Student: The target is the sulfur reduction protein DsrE from Lactiplantibacillus: MTNLVVHVDEPAKVAMAISNVQNFVAVRPTSTVVVVVNGPAITTLTTSAWDALRQALPQVEIDACHNAMASHQISKAQLPSTVTIVPAGVVRIADLQAEGYAYLRP

The starting antibody Fv, numbered sequentially along its heavy (H:) and light (L:) chains, is: VH: QVQLVQSGAEVKKPGSSVKVSCKASGGTFSNLAISWVRQAPGQGLEWMGRIITSNGITNYAQKFQGRVTITADESTSTAYMELSSLRSEDTAVYYCASNPRRKASDETRFAIWGQGTMVTVSS VL: DIQMTQSPSSLSASVGDRVTITCRASQGNEVYVAWYQQKPGKAPKLLIYDIDDLQTGVPSRFSGSGSGTDFTFTISSLQPEDIATYYCQQYEGFVFTFGGGTKVEIK

This is the structural model for those sequences.
């Protein structure tokens, strides 16, 4: 069983990331998938850009980097309640890889 | 819904080893991070280490590195903690604890605890 | 490993009182913090996780707050069934550390 962490740091990559996650889950439906959003892509979490993924695959975890939120003046209240806030996105990614997650940056 | 049931109390002599079992039921064993936490009589909680059941990766507290071994057997849905070179100060209740890993973020805390196993080390 | 300094070690309060327990982490790198209740002879029970998130089924009189190195656990109105020892716990980099505990009694 291969678990996957998908790193999205560019707003332009969100659509491709969603497609990649949907394709991966279709082949590996029992794998855990974590999407970690940092950098400028953090602003997309306040929009509808992730709604299709959240609705189709509610088991997929979406993590918001707190440091990126602070840099872009985004509060917890502006995010969907299903988004997990993590202290630092790069640390989250490193920790997940140490637990055996494969890394994908679309 | 996951339940953790531990093996019974043990009395051990100094210098020996103890192996405590923790059987998981009511959920998927391969989707757990199982930790071991001990509590000496009248004392606080002390984390010893954990195992990720799906891939066998372990992490140990510095204090126990070299004396503790944590393993898992998927075929029996059972995790084990073995503590070697026992001393009187290892007398404690040993708990296994977990959180169902529906999401990776669930690994930060322990929502589910075993009943505890008393280990007494005496000559 | 991060050290957690919990205070006070014990306290007595009346039913209805606001109770506050503090933990200080030795490093302030936005650690994950949880709070547990333990009654004699029982396993700990998770109350609060990720600093301020209430575990399912836990009464709303329990709350958590904090940032940096300083974290606070509050019982807004102490009830007789809240007599217990309370522990903070941090998680960072696959390592867990518990505070020393706070024994709460009714006077």
């Amino acid at each position: 069983m291969t678990n996957l962490v998908v790193h999205v740091d560019e707003p332009a990559k969100v659509a491709m990331a969603i497609s990649n996650v949907q394709n991966f889950v279709a082949v590996r439906p029992t794998s855990t998938v974590v999407v970690v959003v940092n950098g400028p892509a953090i602003t997309t979490l306040t929009t509808s850009a992730w709604d299709a993924l959240r609705q189709a695959l509610p088991q997929v975890e979406i993590d918001a980097c707190h440091n990126a939120m602070a840099s872009h003046q985004i509060s917890k209240a502006q995010l969907p309640s299903t988004v997990t806030i993590v202290p630092a996105g790069v640390v989250r990614i490193a920790d997940l890889q140490a637990e055996g997650y494969a890394y994908l940056r679309p | 819904q996951v339940q953790l049931v531990q093996s019974g109390a043990e009395v051990k002599k100094p210098g020996s080893s103890v192996k405590v079992s923790c059987k998981a039921s009511g959920g998927t064993f391969s989707n757990l991070a199982i930790s071991w936490v001990r509590q000496a009589p009248g004392q606080g909680l002390e984390w010893m280490g954990r195992i990720i059941t799906s891939n066998g990766i372990t992490n140990y507290a510095q204090k126990f590195q070299g004396r503790v071994t944590i393993t898992a057997d998927e075929s029996t849905s059972t995790a084990y903690m073995e503590l070697s070179s026992l001393r009187s100060e290892d007398t404690a209740v040993y708990y296994c604890a977990s959180n169902p890993r529906r999401k990776a973020s669930d690994e930060t805390r322990f929502a589910i605890w075993g009943q505890g196993t008393m280990v007494t080390v005496s000559s | 490993d991060i050290q957690m300094t919990q205070s006070p070690s014990s306290l007595s309060a009346s039913v209805g009182d606001r109770v506050t327990i503090t933990c200080r982490a030795s490093q302030g790198n936005e650690v994950y913090v949880a709070w547990y209740q333990q009654k004699p002879g029982k396993a700990p029970k998770l109350l609060i996780y990720d600093i301020d998130d209430l575990q399912t089924g836990v009464p709303s009189r329990f709350s958590g707050s904090g940032s940096g190195t300083d974290f606070t656990f509050t019982i807004s109105s102490l009830q007789p069934e809240d007599i217990a020892t309370y522990y903070c716990q941090q998680y960072e980099g696959f390592v867990f550390t518990f505070g020393g505990g706070t024994k709460v009694e009714i006077k």

Tutor: None of these binders has been made or assayed, so every structure and outcome is a prediction.

Student: What happens in the first trial, with H:S105K and L:D52E?

Tutor: H:Ser105, in CDR-H3, hydrogen-bonds to target Glu61 through both backbone and side chain, while L:Asp52, in CDR-L2, forms a salt bridge with target Lys76. With both replaced, the modelled interaction gets weaker. The variant has no reliable pose, so neither substitution can be singled out, and the start remains the incumbent.

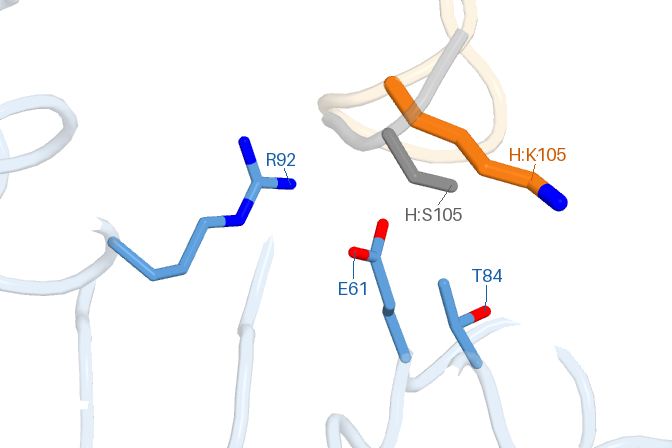
H:S105K is shown with the old side chain in gray, the new one in orange, and target Glu61, Thr84 and Arg92 in blue. In every panel, a dashed line is a polar contact in that particular model; some don't hold up in repeat predictions, and the text doesn't count them.

Student: What about L:F94G?

Tutor: L:Phe94, in CDR-L3, rests against target Asp95, Ala98 and Glu99. The variant is predicted to bind more weakly. Its placement is uncertain, but glycine has no side chain and probably leaves that stretch of helix uncovered.

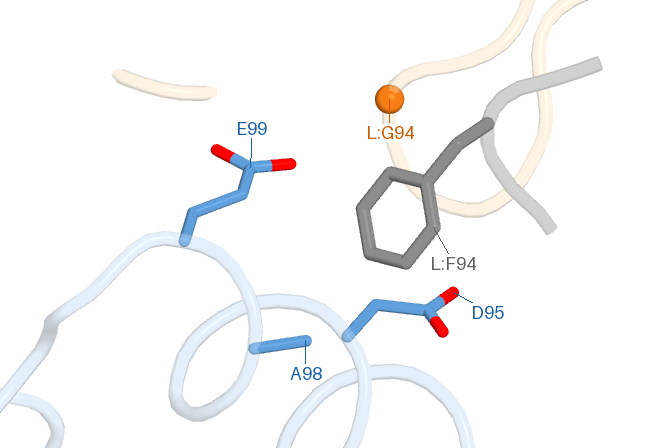
L:F94G is shown beside target Asp95, Ala98 and Glu99.

Student: And next door, L:G93F?

Tutor: L:Gly93 only grazes target Asp95. Here the modelled interaction gets much weaker, and no dependable pose emerges. The loop may need glycine's flexibility, or it may lack room for a ring.

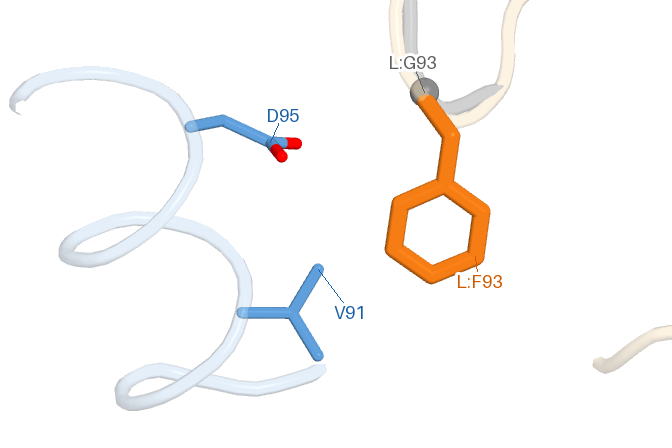
L:G93F is laid onto the earlier design's pose, near target Val91 and Asp95.

Student: How does L:E30F fare?

Tutor: L:Glu30, in CDR-L1, hydrogen-bonds to target His66 and lies against both it and target Pro87. Predicted binding is weaker. The new contacts cannot be assigned with confidence, though a phenylalanine side chain cannot form that hydrogen bond, which may contribute.

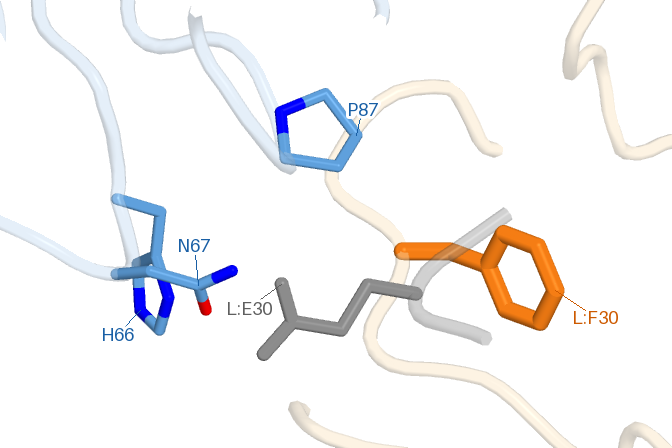
L:E30F is shown with target His66, Asn67 and Pro87.

Student: What does H:E107D do?

Tutor: H:Glu107, in CDR-H3, holds a negative charge close to that of target Glu99. With aspartate, the modelled interaction weakens and the pose is uncertain. Shortening the side chain keeps the charge, so any repulsion plausibly remains, though that alone does not explain a decline.

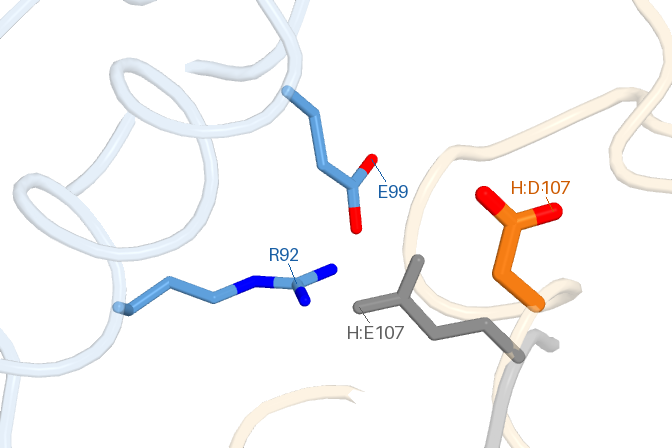
H:E107D is shown near target Arg92 and Glu99.

Student: Suppose H:N31E comes together with L:F94Y?

Tutor: H:Asn31, in CDR-H1, just brushes target Thr32, and L:Phe94 covers target Asp95, Ala98 and Glu99. This design is predicted to bind more weakly. With no trustworthy pose and two simultaneous changes, the cost could lie in the added charge, the added hydroxyl or both.

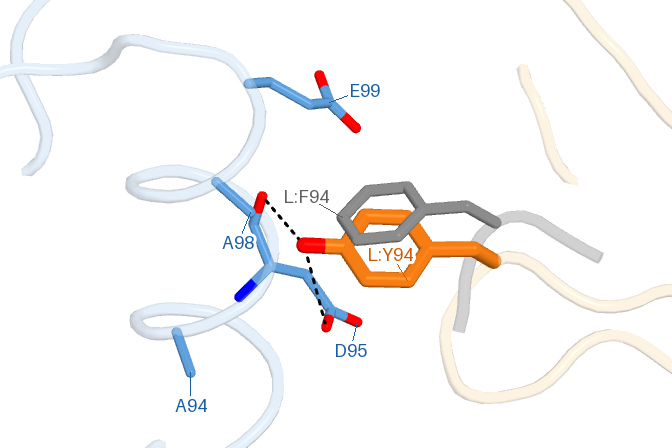
L:F94Y is shown with target Ala94, Asp95, Ala98 and Glu99.

Student: What about H:E107K?

Tutor: This again replaces the glutamate near target Glu99. The modelled interaction gets stronger, and the variant becomes the incumbent. H:Lys107 makes no lasting target contact, but H:Ile52 now packs against target Glu99. The salt bridges from H:Arg101 to target Glu99 and from L:Asp52 to target Lys76 disappear, as does the hydrogen bond from L:Glu30 to target His66. Relief of charge repulsion probably outweighs those losses, consistent with aspartate offering no help.

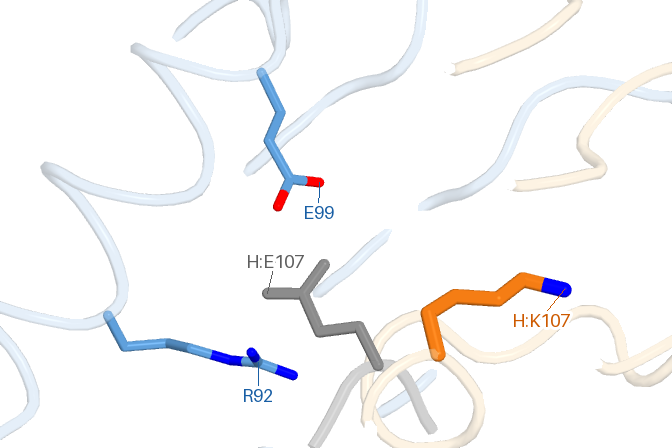
H:E107K is shown with target Arg92 and Glu99.

Student: How do H:S30T and L:Y32F do on that background?

Tutor: H:Ser30, in CDR-H1, barely reaches target Met1, and L:Tyr32, in CDR-L1, skims target Val86 and Arg92. The variant is predicted to bind more tightly, so both substitutions are carried forward.

H:Thr30 remains marginal, whereas L:Phe32 settles against target Thr84 and Val86. Elsewhere, L:Val31 meets target Val86, H:Arg102 meets target Thr30, and H:Lys103 hydrogen-bonds to the backbone of target Pro58. Losing the hydroxyl may let the ring sit closer to the strand, but this trial does not separate the two substitutions.

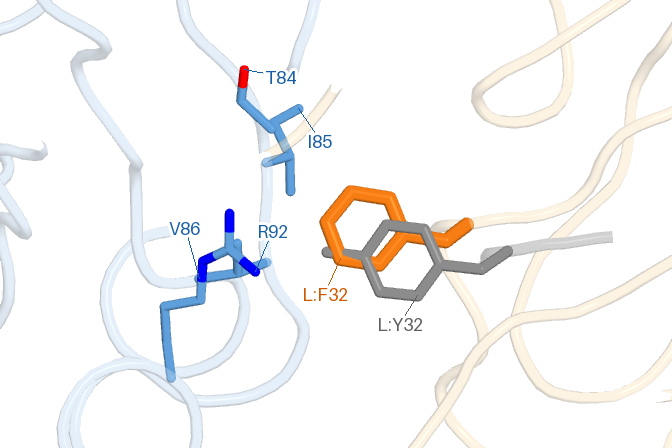
L:Y32F is shown beside target Thr84, Ile85, Val86 and Arg92.

Student: What comes of L:G93Y?

Tutor: L:Gly93 still has only glancing contact with target Asp95. The modelled interaction gets weaker. Tyrosine hardly touches that aspartate either. H:Arg102 gains a backbone hydrogen bond to target Thr32, but H:Lys103 loses its bond to target Pro58, and packing is lost between H:Ser105 and target Thr84 and between L:Val31 and target Val86. Both aromatic replacements suggest that bulk here unsettles the wider interface.

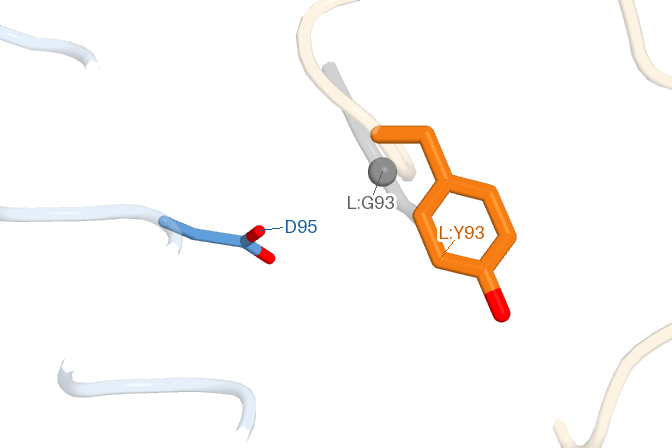
L:G93Y is shown next to target Asp95.

Student: And H:S105R?

Tutor: In the incumbent, H:Ser105 hydrogen-bonds to target Glu61 and Thr84 and nestles against the latter. Arginine gives weaker predicted binding. It touches both residues and keeps the backbone bond to target Glu61 and a bond to target Thr84, but the side-chain bond to the glutamate is gone. L:Val31 also leaves target Val86. An opposite charge apparently cannot replace a small, well-placed hydroxyl.

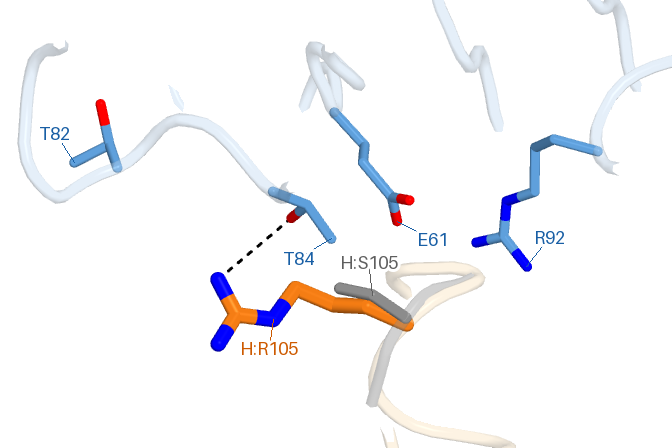
H:S105R is shown among target Glu61, Thr82, Thr84 and Arg92.

Student: What if H:K107E restores the glutamate?

Tutor: H:Lys107 has no steady partner on the target. The reversal weakens the modelled interaction. Glutamate only brushes target Pro87, while H:Asn31 loses target Met1 and H:Arg102 loses its contacts with target Thr30 and Ser31. Charge at this position seems to matter even without a direct bond, perhaps by influencing how CDR-H3 sits.

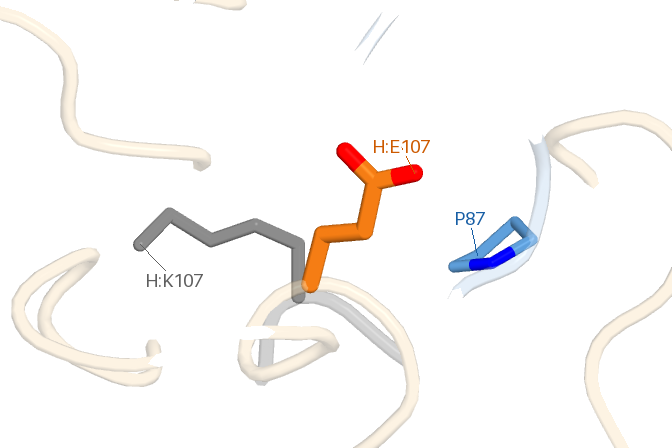
H:K107E is shown near target Pro87, with the old binder laid onto the new pose.

Student: How about H:A104V?

Tutor: H:Ala104, in CDR-H3, hydrogen-bonds through its backbone to target Glu61. The valine design is predicted to bind much more weakly. It keeps that bond and adds packing against target Val34, while H:Asn31 loses target Met1. These contacts do not explain so large a drop, though a branched side chain might strain the loop.

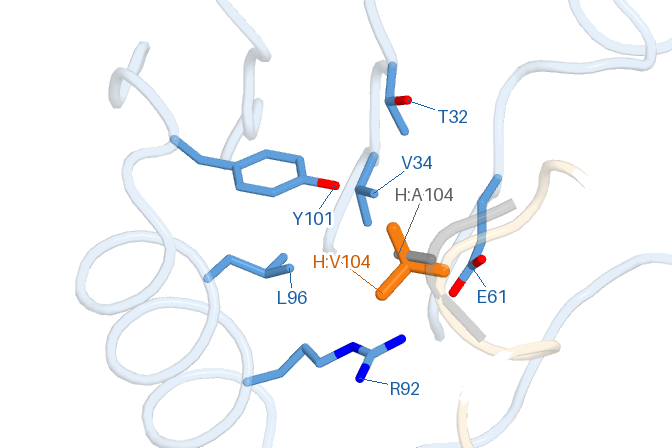
H:A104V is shown with target residues including Thr32, Val34 and Glu61.

Student: What does H:I57V change?

Tutor: H:Ile57, in CDR-H2, leans on target Glu99. Predicted binding is about the same, and the incumbent keeps isoleucine. Valine only skims target Ala98 and Glu99, and H:Asn31 again loses target Met1, suggesting that neither the extra carbon nor that methionine contact contributes much.

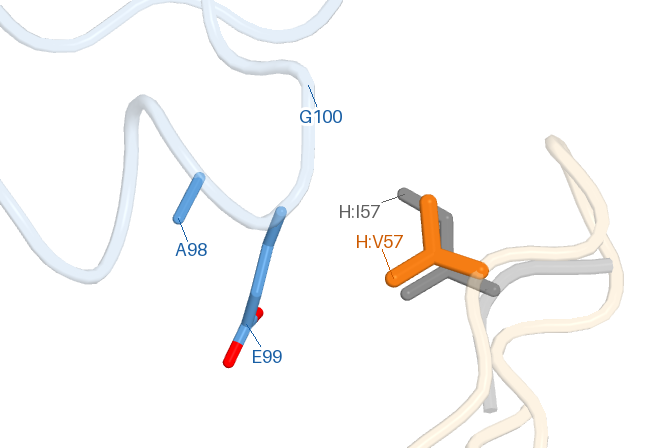
H:I57V is shown beside target Ala98, Glu99 and Gly100.

Student: And H:S105N?

Tutor: This replaces the serine bonded to target Glu61 and Thr84. The modelled interaction becomes much weaker. Like arginine, asparagine touches both residues and keeps the backbone bond to the glutamate and a bond to the threonine, but lacks the side-chain bond to the glutamate. New hydrogen bonds from H:Asn31 to target Asn3 and from H:Arg102 to target Thr32 do not compensate. The missing hydroxyl is again a likely cause, although the contacts leave the size of the loss unexplained.

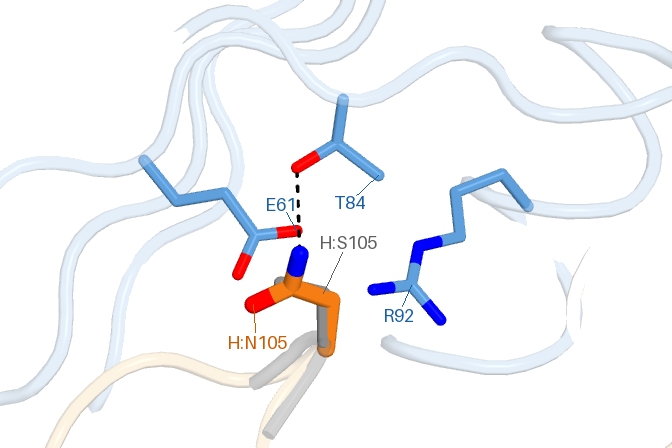
H:S105N is shown with target Glu61, Thr84 and Arg92.

Student: What happens with L:F94Q?

Tutor: L:Phe94 still lies across target Asp95, Ala98 and Glu99. The glutamine variant is predicted to bind more tightly and becomes the incumbent. L:Gln94 hydrogen-bonds to both the backbone and side chain of target Asp95 while packing against target Glu99. L:Phe32 gains contact with target Arg92, although H:Arg50 loses its salt bridge to target Glu99, and H:Asn31 and H:Ser105 lose their packing on target Met1 and Thr84, respectively.

An amide probably suits this acidic helix because it both covers the surface and donates hydrogen bonds. Glycine has no side chain for either task, and tyrosine holds its donor on a rigid ring.

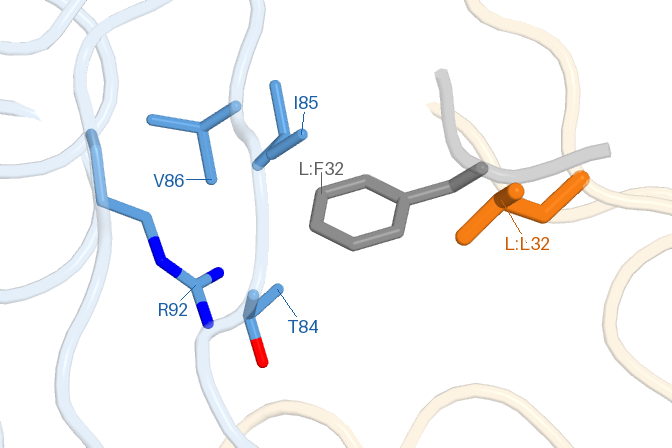
L:F94Q is shown beside target Asp95, Ala98 and Glu99.

Student: What about L:F32L?

Tutor: Take this one against the preceding incumbent, which still has L:Phe94 and in which L:Phe32 rests on target Thr84 and Val86. The modelled interaction gets much weaker. Leucine makes no steady target contact, and L:Val31 loses target Val86 and Pro87, though L:Glu30 picks up the proline. The ring's reach and flat face seem to matter more than hydrophobicity alone, and phenylalanine stays.

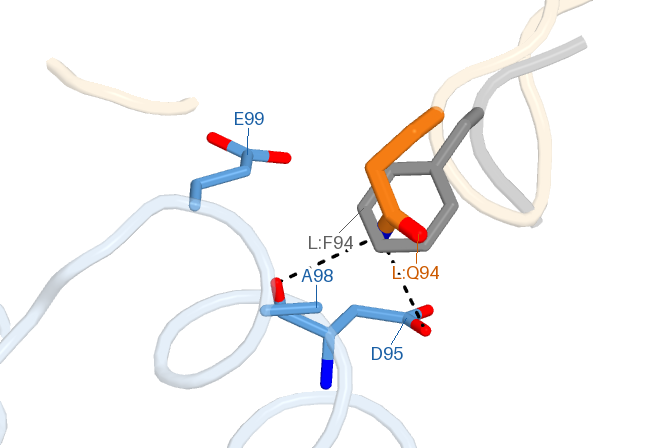
L:F32L is shown with target Thr84, Ile85, Val86 and Arg92.

Student: With L:Gln94 in place, how does L:Y91H fare?

Tutor: L:Tyr91, in CDR-L3, hydrogen-bonds to target Glu99. With histidine, the design is predicted to bind far more weakly. The new residue has no stable target contact, and H:Lys103, L:Val31 and L:Phe32 lose their packing on target Gln59, Pro87 and Arg92, respectively. H:Arg50 regains its salt bridge and H:Asn31 bonds to target Thr32, without making up the difference. Histidine is probably too short to reach the glutamate.

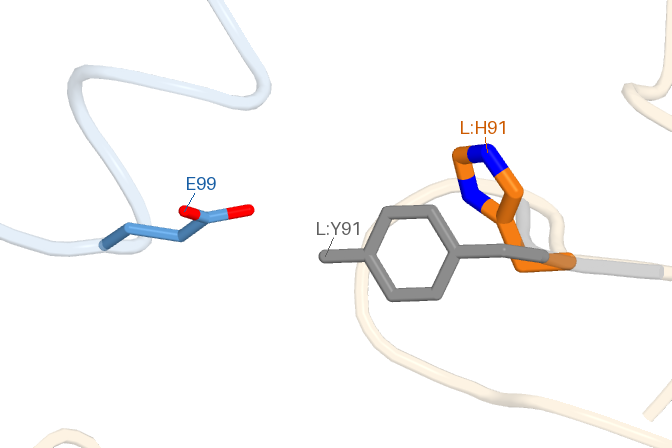
L:Y91H is shown with target Glu99.

Student: And H:N55P?

Tutor: H:Asn55, in CDR-H2, hydrogen-bonds to the backbone of target Glu99. The modelled interaction gets weaker. Proline finds no steady partner, H:Asn31 gains bonds to target Asn3 and Thr32, and H:Arg102 trades its bond to target Ser31 for one to target Thr32. The likely cost is the missing donor, and proline may also reshape the loop.

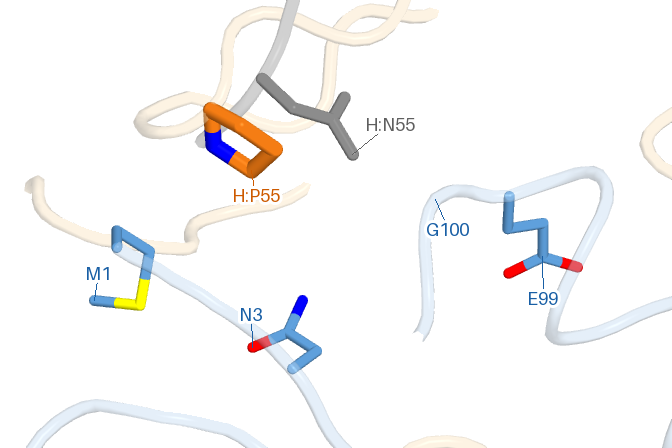
H:N55P is shown near target Met1, Asn3, Glu99 and Gly100.

Student: Which design is best overall?

Tutor: The one carrying H:S30T, H:E107K, L:Y32F and L:F94Q has a confidently modelled interface and is predicted to bind much more tightly than the start. Its sequence is: VH: QVQLVQSGAEVKKPGSSVKVSCKASGGTFTNLAISWVRQAPGQGLEWMGRIITSNGITNYAQKFQGRVTITADESTSTAYMELSSLRSEDTAVYYCASNPRRKASDKTRFAIWGQGTMVTVSS VL: DIQMTQSPSSLSASVGDRVTITCRASQGNEVFVAWYQQKPGKAPKLLIYDIDDLQTGVPSRFSGSGSGTDFTFTISSLQPEDIATYYCQQYEGQVFTFGGGTKVEIK

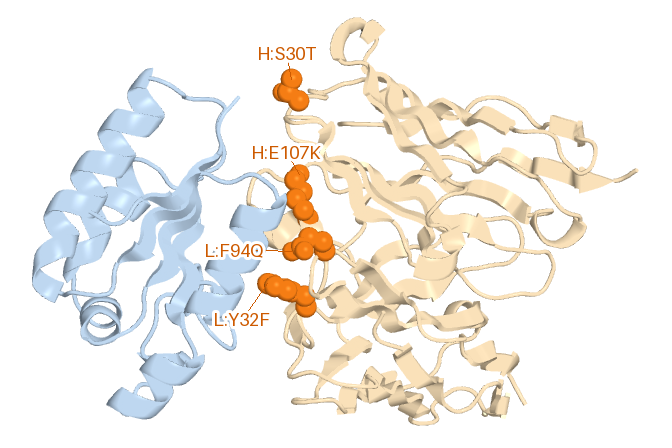
The final complex is shown with the target in pale blue, the binder in pale orange, and side chains that differ from the start as orange spheres.

Student: So what does this target want from a binder?

Tutor: The predictions favor well-placed hydrogen-bond donors facing its acidic residues: H:Ser105 and the backbone of H:Ala104 at target Glu61, L:Gln94 at target Asp95, and L:Tyr91 and H:Asn55 at the side chain and backbone of target Glu99. They also favor an aromatic ring at L:32, near target Thr84 and Arg92, and lysine at H:107, while H:57 accepts isoleucine or valine.

They disfavor an acid at H:107, larger side chains at H:104, H:105 or L:93, and replacements that give up the contacts at H:55, L:32, L:91 or L:94.